Refining a minibinder against a Nocardia YiiD C-terminal domain

A histidine, whose ring can both stack against other side chains and form hydrogen bonds, stood out on a helix of the target, a YiiD C-terminal domain-containing protein from Nocardia. A 63-residue minibinder lay against this helix and the neighboring loops, presenting three strands. Every structure and binding outcome described here came from computation, not measurement.

Target sequence: MPKSPPALAELPERQLIEVINAGIEHTIPPMHGLGIHLVELTARRAVAVAPLAGNANHLGTMYAATIFGAAEMLGGALFFPRFDPQRYYPTVKSLQIDYHRPATSDIRATAEFDDATWARLPVELAAAGKVEFVLAAKVTDDTGTVVATTSGIYQIRSR

Starting binder sequence: MRRLLRMFAHPLRVDGPDGDVYDATAYFLQLQDPDGRVDQVVGLLYDDSDESADEHIRRILAR

This is the structural model for those sequences.
């Protein structure tokens, strides 16, 4: 029997996703209520989904806020595989979204760190106690069509 | 000095370093510091560990 559990960041992907989605359900009820949840999470890549059912406007297209929320949460999700939530916390500073096409199906939001950002974050965070990064996301419908894109400025800060 | 406002417990099974699977609980703590700011912290504890949930929460609350 191990004496201490692993740190959250050391959990296998499936178990870390389970914890984050439970955290959303319990601590961010509005996001949970929209059906937004994480389905993939590695140190470099995050994917969230949201259902059309319950999120459609009067035209049968997805609520812009649900699209925004699915993309926005990815920066916070990418914090957990590498950084200790008892020492640090993520926050969003700004996010620009462009809505390219109506979403008439369930959606999938995807973000990935580039190599330079991935390499820089732990070094700068350790040195300065805070770090800022830009993260782009794409939101696709069930045919793979890009319905929205985002560019967000996120921070990781010391508690 | 920080006080616990809410706690949520989520049971899960985790892979241990020995390859065995263990029952554990994720604790989501909503805390308030003395100036009224609200913070959220998550911790993980094996269900049959020597450290109790109360001891774990107290360590998180300690300054």
């Amino acid at each position: 029997m191990p004496k201490s559990p692993p740190a959250l960041a050391e959990l296998p992907e499936r178990q870390l996703i389970e914890v984050i989605n439970a955290g959303i359900e319990h601590t961010i009820p509005p996001m949970h209520g929209l059906g937004i949840h994480l389905v993939e999470l590695t140190a470099r890549r995050a994917v969230a989904v949201a259902p059309l059912a319950g999120n459609a406007n009067h035209l049968g297209t997805m609520y812009a806020a649900t699209i925004f929320g699915a993309a926005e949460m990815l920066g916070g999700a990418l914090f957990f595989p590498r950084f200790d939530p008892q020492r640090y916390y993520p926050t969003v500073k700004s996010l620009q979204i462009d809505y390219h096409r109506p979403a008439t199906s369930d959606i999938r939001a995807t973000a990935e760190f580039d190599d330079a950002t991935w390499a820089r974050l732990p070094v700068e965070l350790a040195a300065a106690g805070k770090v800022e990064f830009v993260l782009a996301a794409k939101v696709t419908d069930d045919t793979g069509t890009v319905v929205a894109t985002t560019s967000g400025i996120y921070q990781i800060r010391s508690r | 000095m920080r006080r616990l406002l809410r706690m949520f417990a989520h049971p899960l099974r985790v892979d241990g370093p020995d390859g065995d699977v263990y029952d554990a609980t994720a604790y989501f703590l909503q805390l308030q510091d003395p100036d009224g700011r609200v913070d959220q912290v998550v911790g993980l504890l094996y269900d049959d560990s020597d450290e109790s949930a109360d001891e774990h929460i107290r360590r998180i609350l300690a300054r």

In the starting model, binder F8 and F28 met that histidine, target H26. The binder's third strand ran from target R159 past Q86 to L11 and the proline-rich N-terminus. Each design added mutations to the running best, which at first was the starting binder.

F28I, G43Q and L44W, applied together, yielded a predicted looser binder and were dropped. On the second strand, F28 had spanned target V19, A22, G23 and H26, whereas the shorter isoleucine reached only A22 and G23. On the third, W44 traded target P5 for P6, L8 and a hydrogen bond to the A7 backbone, while Q43 only grazed the surface. Binder Q40 also lost its backbone hydrogen bond to target R159. The new tryptophan contacts apparently did not offset the losses.

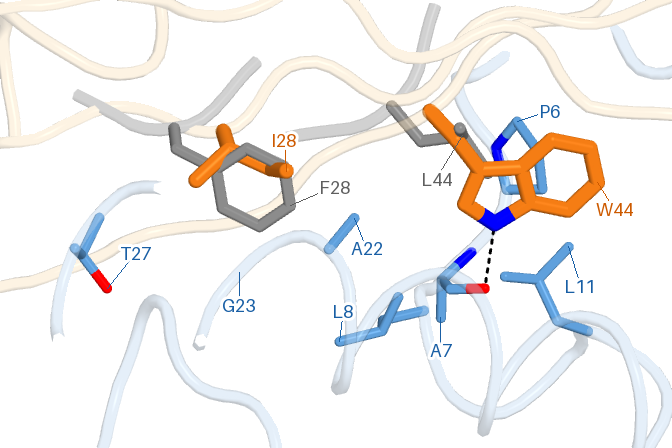
F28I and L44W near target P6, A7, L8, L11, A22 and G23, with old side chains gray, new ones orange and target residues blue. Throughout, dashed lines are the polar contacts of just the one model drawn; the text counts only contacts that most of the models share.

D18N, D39E and S49D made predicted binding no different, and were not kept. On the third strand, E39 preserved the salt bridge that D39 had made with target R159, suggesting that either acid could reach this flexible arginine. Binder loop positions 18 and 49 had little or no contact before or after.

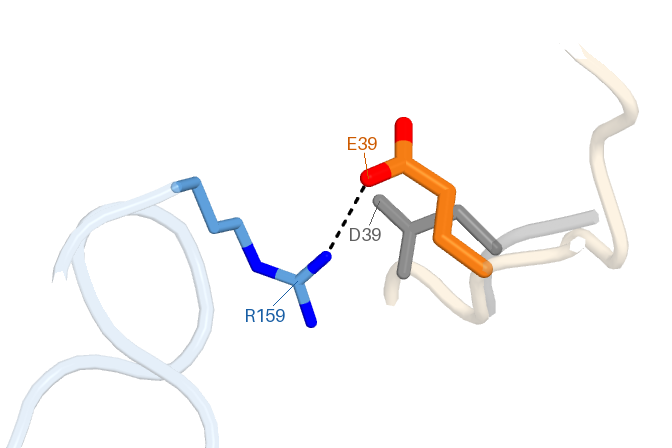
D39E beside target R159.

When L12H, P17M and Y46L were modeled, the complex was greatly destabilized, and the design was discarded. The binder could not be placed reliably, so its new contacts were unknown. Previously, binder Y46 had covered target M1, P2, S4 and P5, binder P17 had touched target P2, and binder L12 had skimmed the helix. Aromatic rings sit well against prolines, so losing the tyrosine was a plausible cause, though not an isolated one.

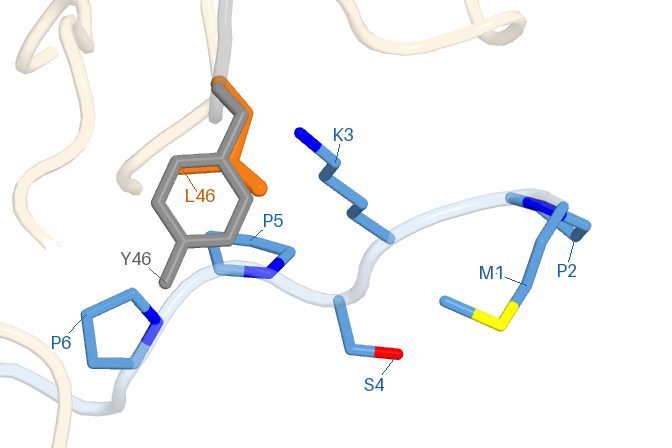
Y46L beside the target's N-terminal stretch, M1 through P6.

Computationally, the binder carrying L44E bound very unfavorably compared with the running best, and it was set aside. L44, on the third strand, had rested against target P5 and L11, and with glutamate no dependable arrangement emerged. A carboxylate among these nonpolar side chains would probably give up its water without gaining a charged partner.

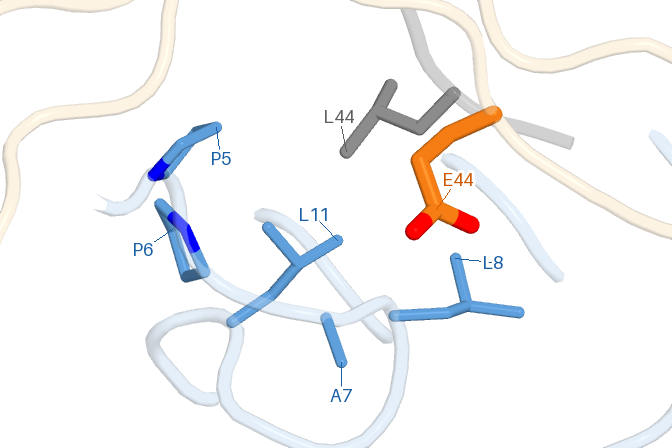
L44E among target P5, P6, A7, L8 and L11.

Taken alone, the D48N variant was expected to bind about as tightly as the running best, and was not adopted. The binder's loop aspartate had leaned on target M1, which asparagine only brushed. Neither the charge nor this peripheral contact seemed to matter much.

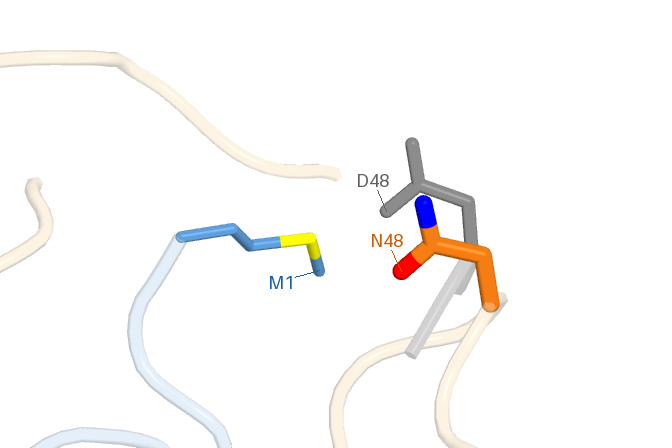
D48N next to target M1.

L44E, D48V and I60Y yielded a far looser binder in the prediction and were rejected. Again the model gave no trustworthy placement. Since L44E had done this by itself, little could be learned about valine in the binder's loop or tyrosine on its helix, where I60 had grazed target Q86.

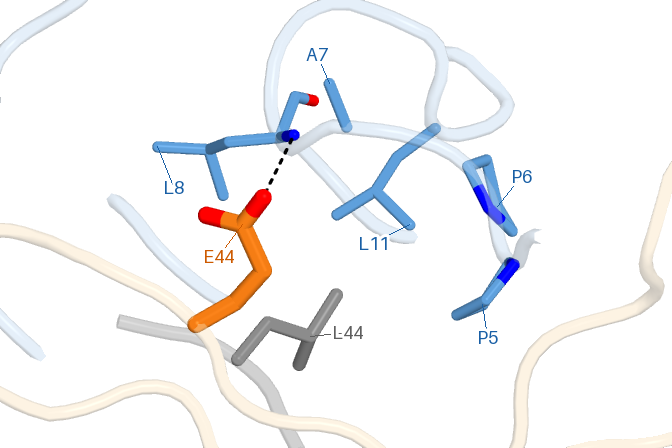
L44E with target P5, L8 and L11 nearby.

F8Y made predicted binding much stronger, and this design became the running best. The first-strand tyrosine lay against target H26 just as phenylalanine had. Elsewhere, binder L12 settled against target Q15 and V19 and binder V14 reached target P6, while binder P17 and Y22 let go of the target's extreme N-terminus. A polar tip may have suited the histidine's surroundings, but no new hydrogen bond appeared, and the local contacts did not explain so large a gain.

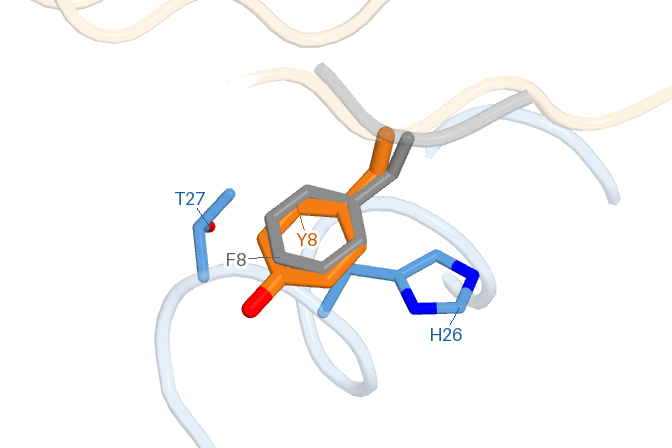
F8Y beside target H26 and T27.

When F28Y, D48Q and R63Q were modeled, the complex was stabilized, and all three were carried forward. Binder Y28 kept the ring's contacts with target V19, A22, G23 and H26 and added a hydrogen bond to the V19 backbone. Binder Q48 reached target P5, where D48 had by then lacked a steady partner, while Q63 gave up the arginine's hydrogen bond to the target Q86 backbone. The hydroxyl was an appealing explanation, adding a polar anchor without sacrificing packing, but it was not tested alone.

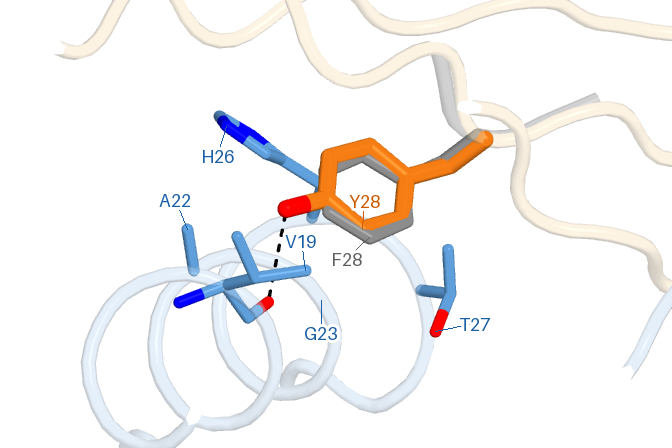
F28Y against target V19, A22, G23, H26 and T27.

Computationally, the binder carrying Y28F, V42I and Q63R bound unfavorably compared with the running best, which stayed in place. Binder F28 kept its packing but lost the hydrogen bond to target V19, and R63 regained closer contact with target Q86. On the third strand, I42 held target L8 but exchanged P85 for F80. The result fitted a useful hydroxyl at position 28, although extra bulk at 42 could also have been responsible.

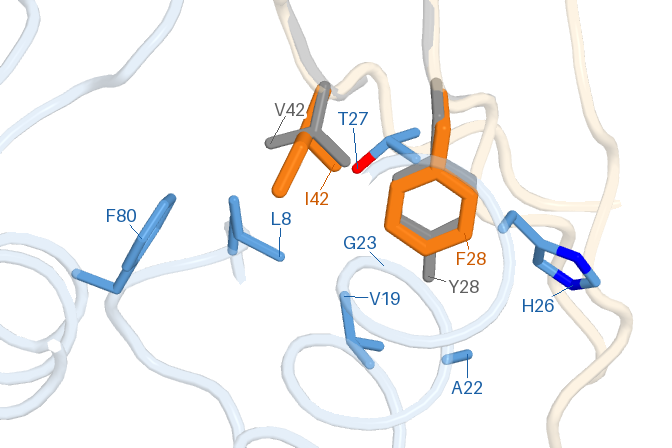
Y28F and V42I with target L8, V19, A22, H26 and F80.

The variant with P11Q, R37L and Q40E was expected to bind far less tightly than the running best, and was abandoned. It had no reliable bound structure. Binder P11 had only skimmed target E18, binder R37 had lacked a steady partner, and binder Q40 had bonded to target R159 through the backbone, which glutamate could also do. Those contacts offered no clear explanation, though altered strand shape or charge might have contributed.

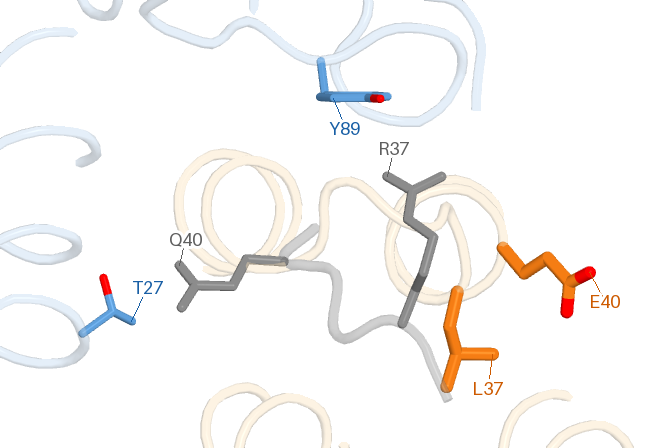
Q40E and R37L, laid onto the earlier design's pose, with target T27 and Y89.

D20E, A26L and I60G yielded a much looser predicted binder and were not retained. On the second strand, L26 touched target V19 as alanine had, and E20 stayed clear of the target. G60 lost the isoleucine's contact with target Q86, and binder H10 switched its hydrogen bond from target E18 to H26. The larger leucine may have shifted the sheet, or glycine may have loosened the binder's helix.

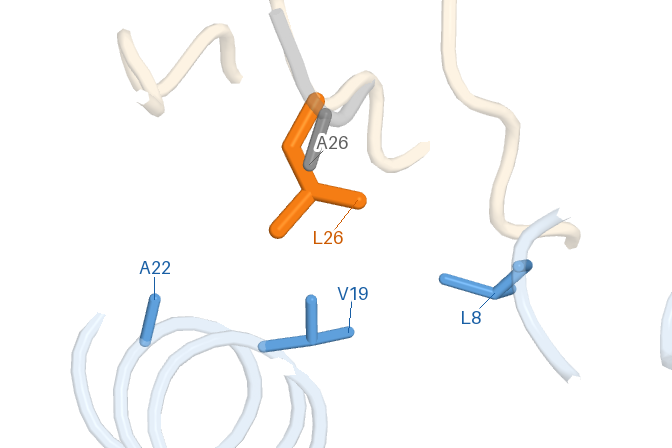
A26L near target L8, V19 and A22.

Y8Q made computed binding no different, so tyrosine stayed. Binder Q8 still lay against target H26, showing that the model did not require an aromatic ring here. Tyrosine and glutamine both have an uncharged polar end that phenylalanine lacks, which may be what this position favored.

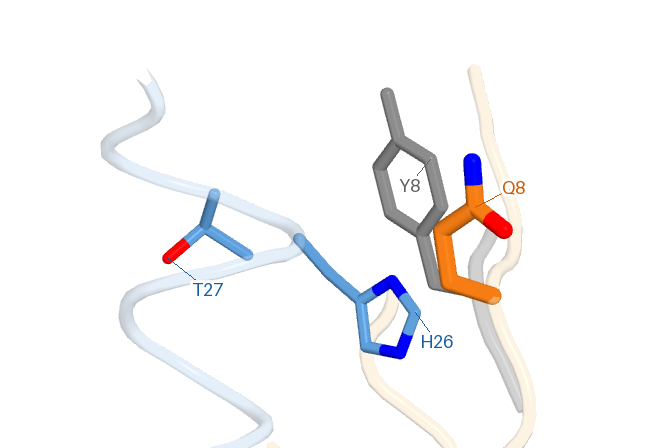
Y8Q beside target H26 and T27.

When Q40V was modeled, the stability of the complex was essentially unaffected, and the mutation was not taken up. The third-strand valine kept the backbone hydrogen bond to target R159 and added contact with T27, while binder R59 gained a hydrogen bond to target Q86. Additional contacts did not automatically improve the prediction.

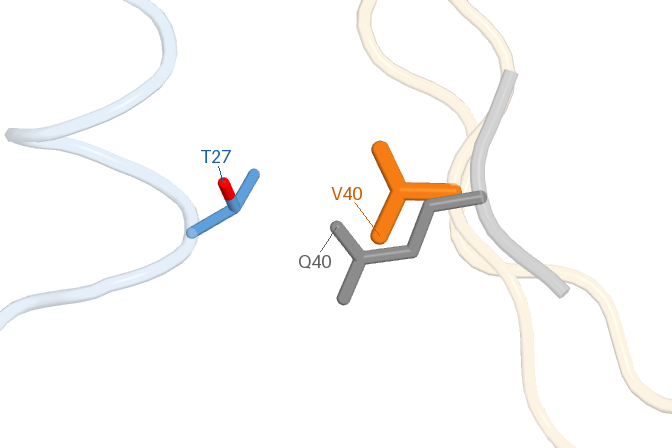
Q40V next to target T27.

Computationally, the binder carrying V21I, Q40V and V42T bound comparably to the running best and did not replace it. Binder V40 again met target T27, and I21, like the valine before it, had no steady partner. T42 kept target L8 but lost P85. Threonine has nearly the shape of valine, which probably made the exchange tolerable.

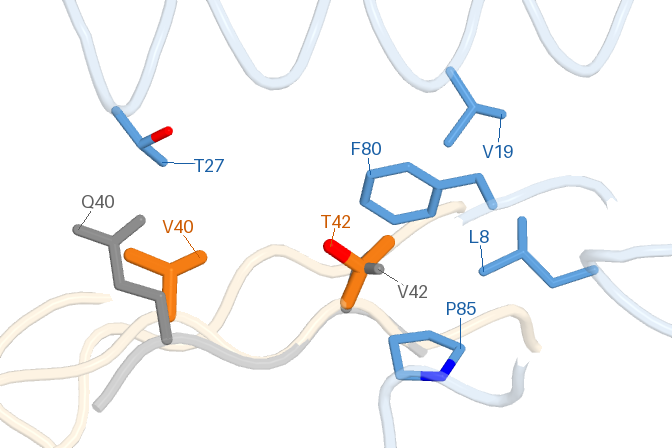
V42T and Q40V with target L8, V19, T27, F80 and P85.

The variant with L12A, D20F and Q40M was predicted to bind much less tightly than the running best, and was discarded. Binder F20 reached target K3, and M40 touched target T27 while keeping the backbone bond to R159. On the first strand, however, A12 lost the leucine's hold on target Q15 and V19, and binder H10 lost its hydrogen bond to target E18 and its contact with A22. Weaker support along the target helix was a likely cause, though the mutations were not separated.

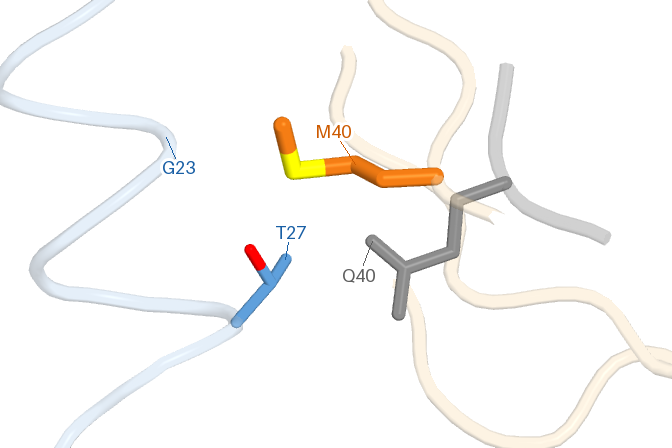
Q40M near target G23 and T27.

Q40V, V42T and G43S yielded a predicted tighter binder, which became the running best. As before, binder V40 gained target T27, and T42 kept target L8 while losing P85. S43 only grazed target Q86, as glycine had. The earlier design with Q40V and V42T had been neutral, which pointed toward the serine, although that design had also carried V21I. Serine might have steadied the third strand better than flexible glycine, but its contacts did not explain the gain.

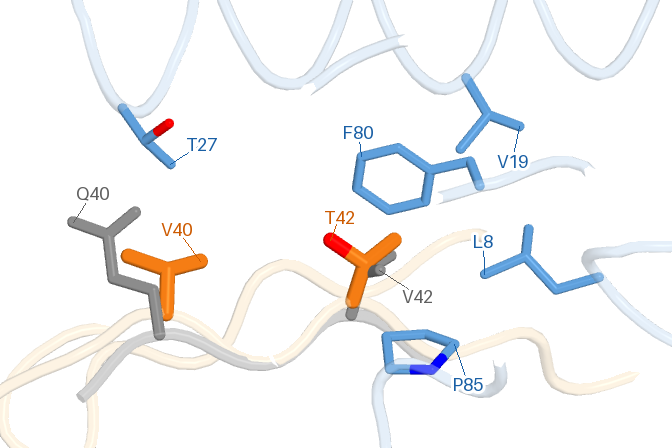
V42T and Q40V among target L8, V19, T27, F80 and P85.

Y8R, Y22F and I60Y made predicted binding weaker and were left out. Binder R8 kept target H26 but lost the contact tyrosine had by then made with T27. On the second strand, F22 added target P6 to P5. Binder Y60 gained a hydrogen bond to target Q86, while binder V41 lost touch with that residue. The charge at position 8 or the bulk at 60 may have outweighed the new contacts.

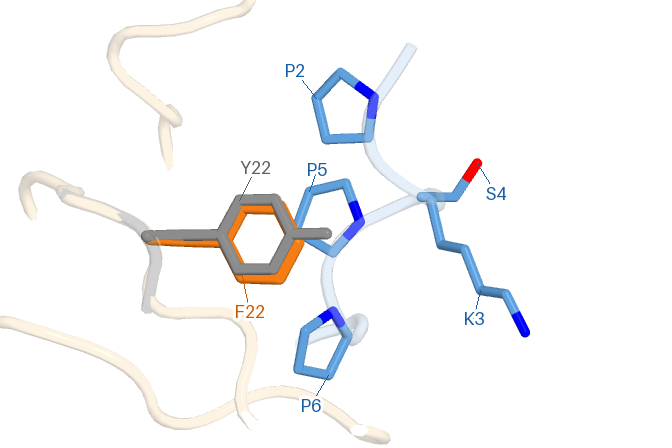
Y22F beside target P2 through P6.

The overall best design therefore carried F8Y, F28Y, Q40V, V42T, G43S, D48Q and R63Q. Its interface was modeled with confidence, and it was predicted to bind far better than the starting binder.

Final binder sequence: MRRLLRMYAHPLRVDGPDGDVYDATAYYLQLQDPDGRVDVVTSLLYDQSDESADEHIRRILAQ

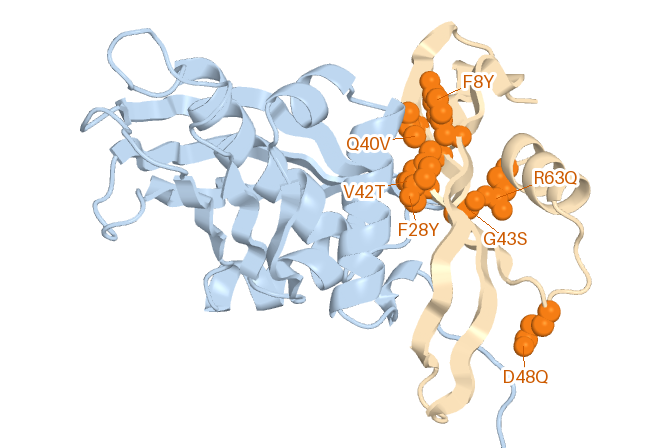
The whole final complex, with the target pale blue, the binder pale orange and side chains that differ from the start as orange spheres.

Along the target helix, the predictions favored tyrosine or glutamine at binder position 8 against H26, and tyrosine at 28, covering V19 through H26 and bonding to the V19 backbone. The best design also kept binder H10 bonded to target E18, binder L12 and a small A26 against target V19, and binder D15 paired with target R14 and Q15.

On the binder's third strand, the predictions favored leucine at 44 against target L11, and the best design retained tyrosine at 46 against target P5 and P6. Either acid at 39 served for target R159, alongside a backbone hydrogen bond from position 40. Valine at 40, threonine at 42 and serine at 43 were favored as a set.

The clearest thing to avoid was glutamate at binder position 44. Shrinking 12, 28, 46 or 60 and enlarging 26 also accompanied poorer predictions, though only in combination with other mutations. Overall, the models favored covering the target's nonpolar patches while placing uncharged polar groups near its histidine and helix backbone.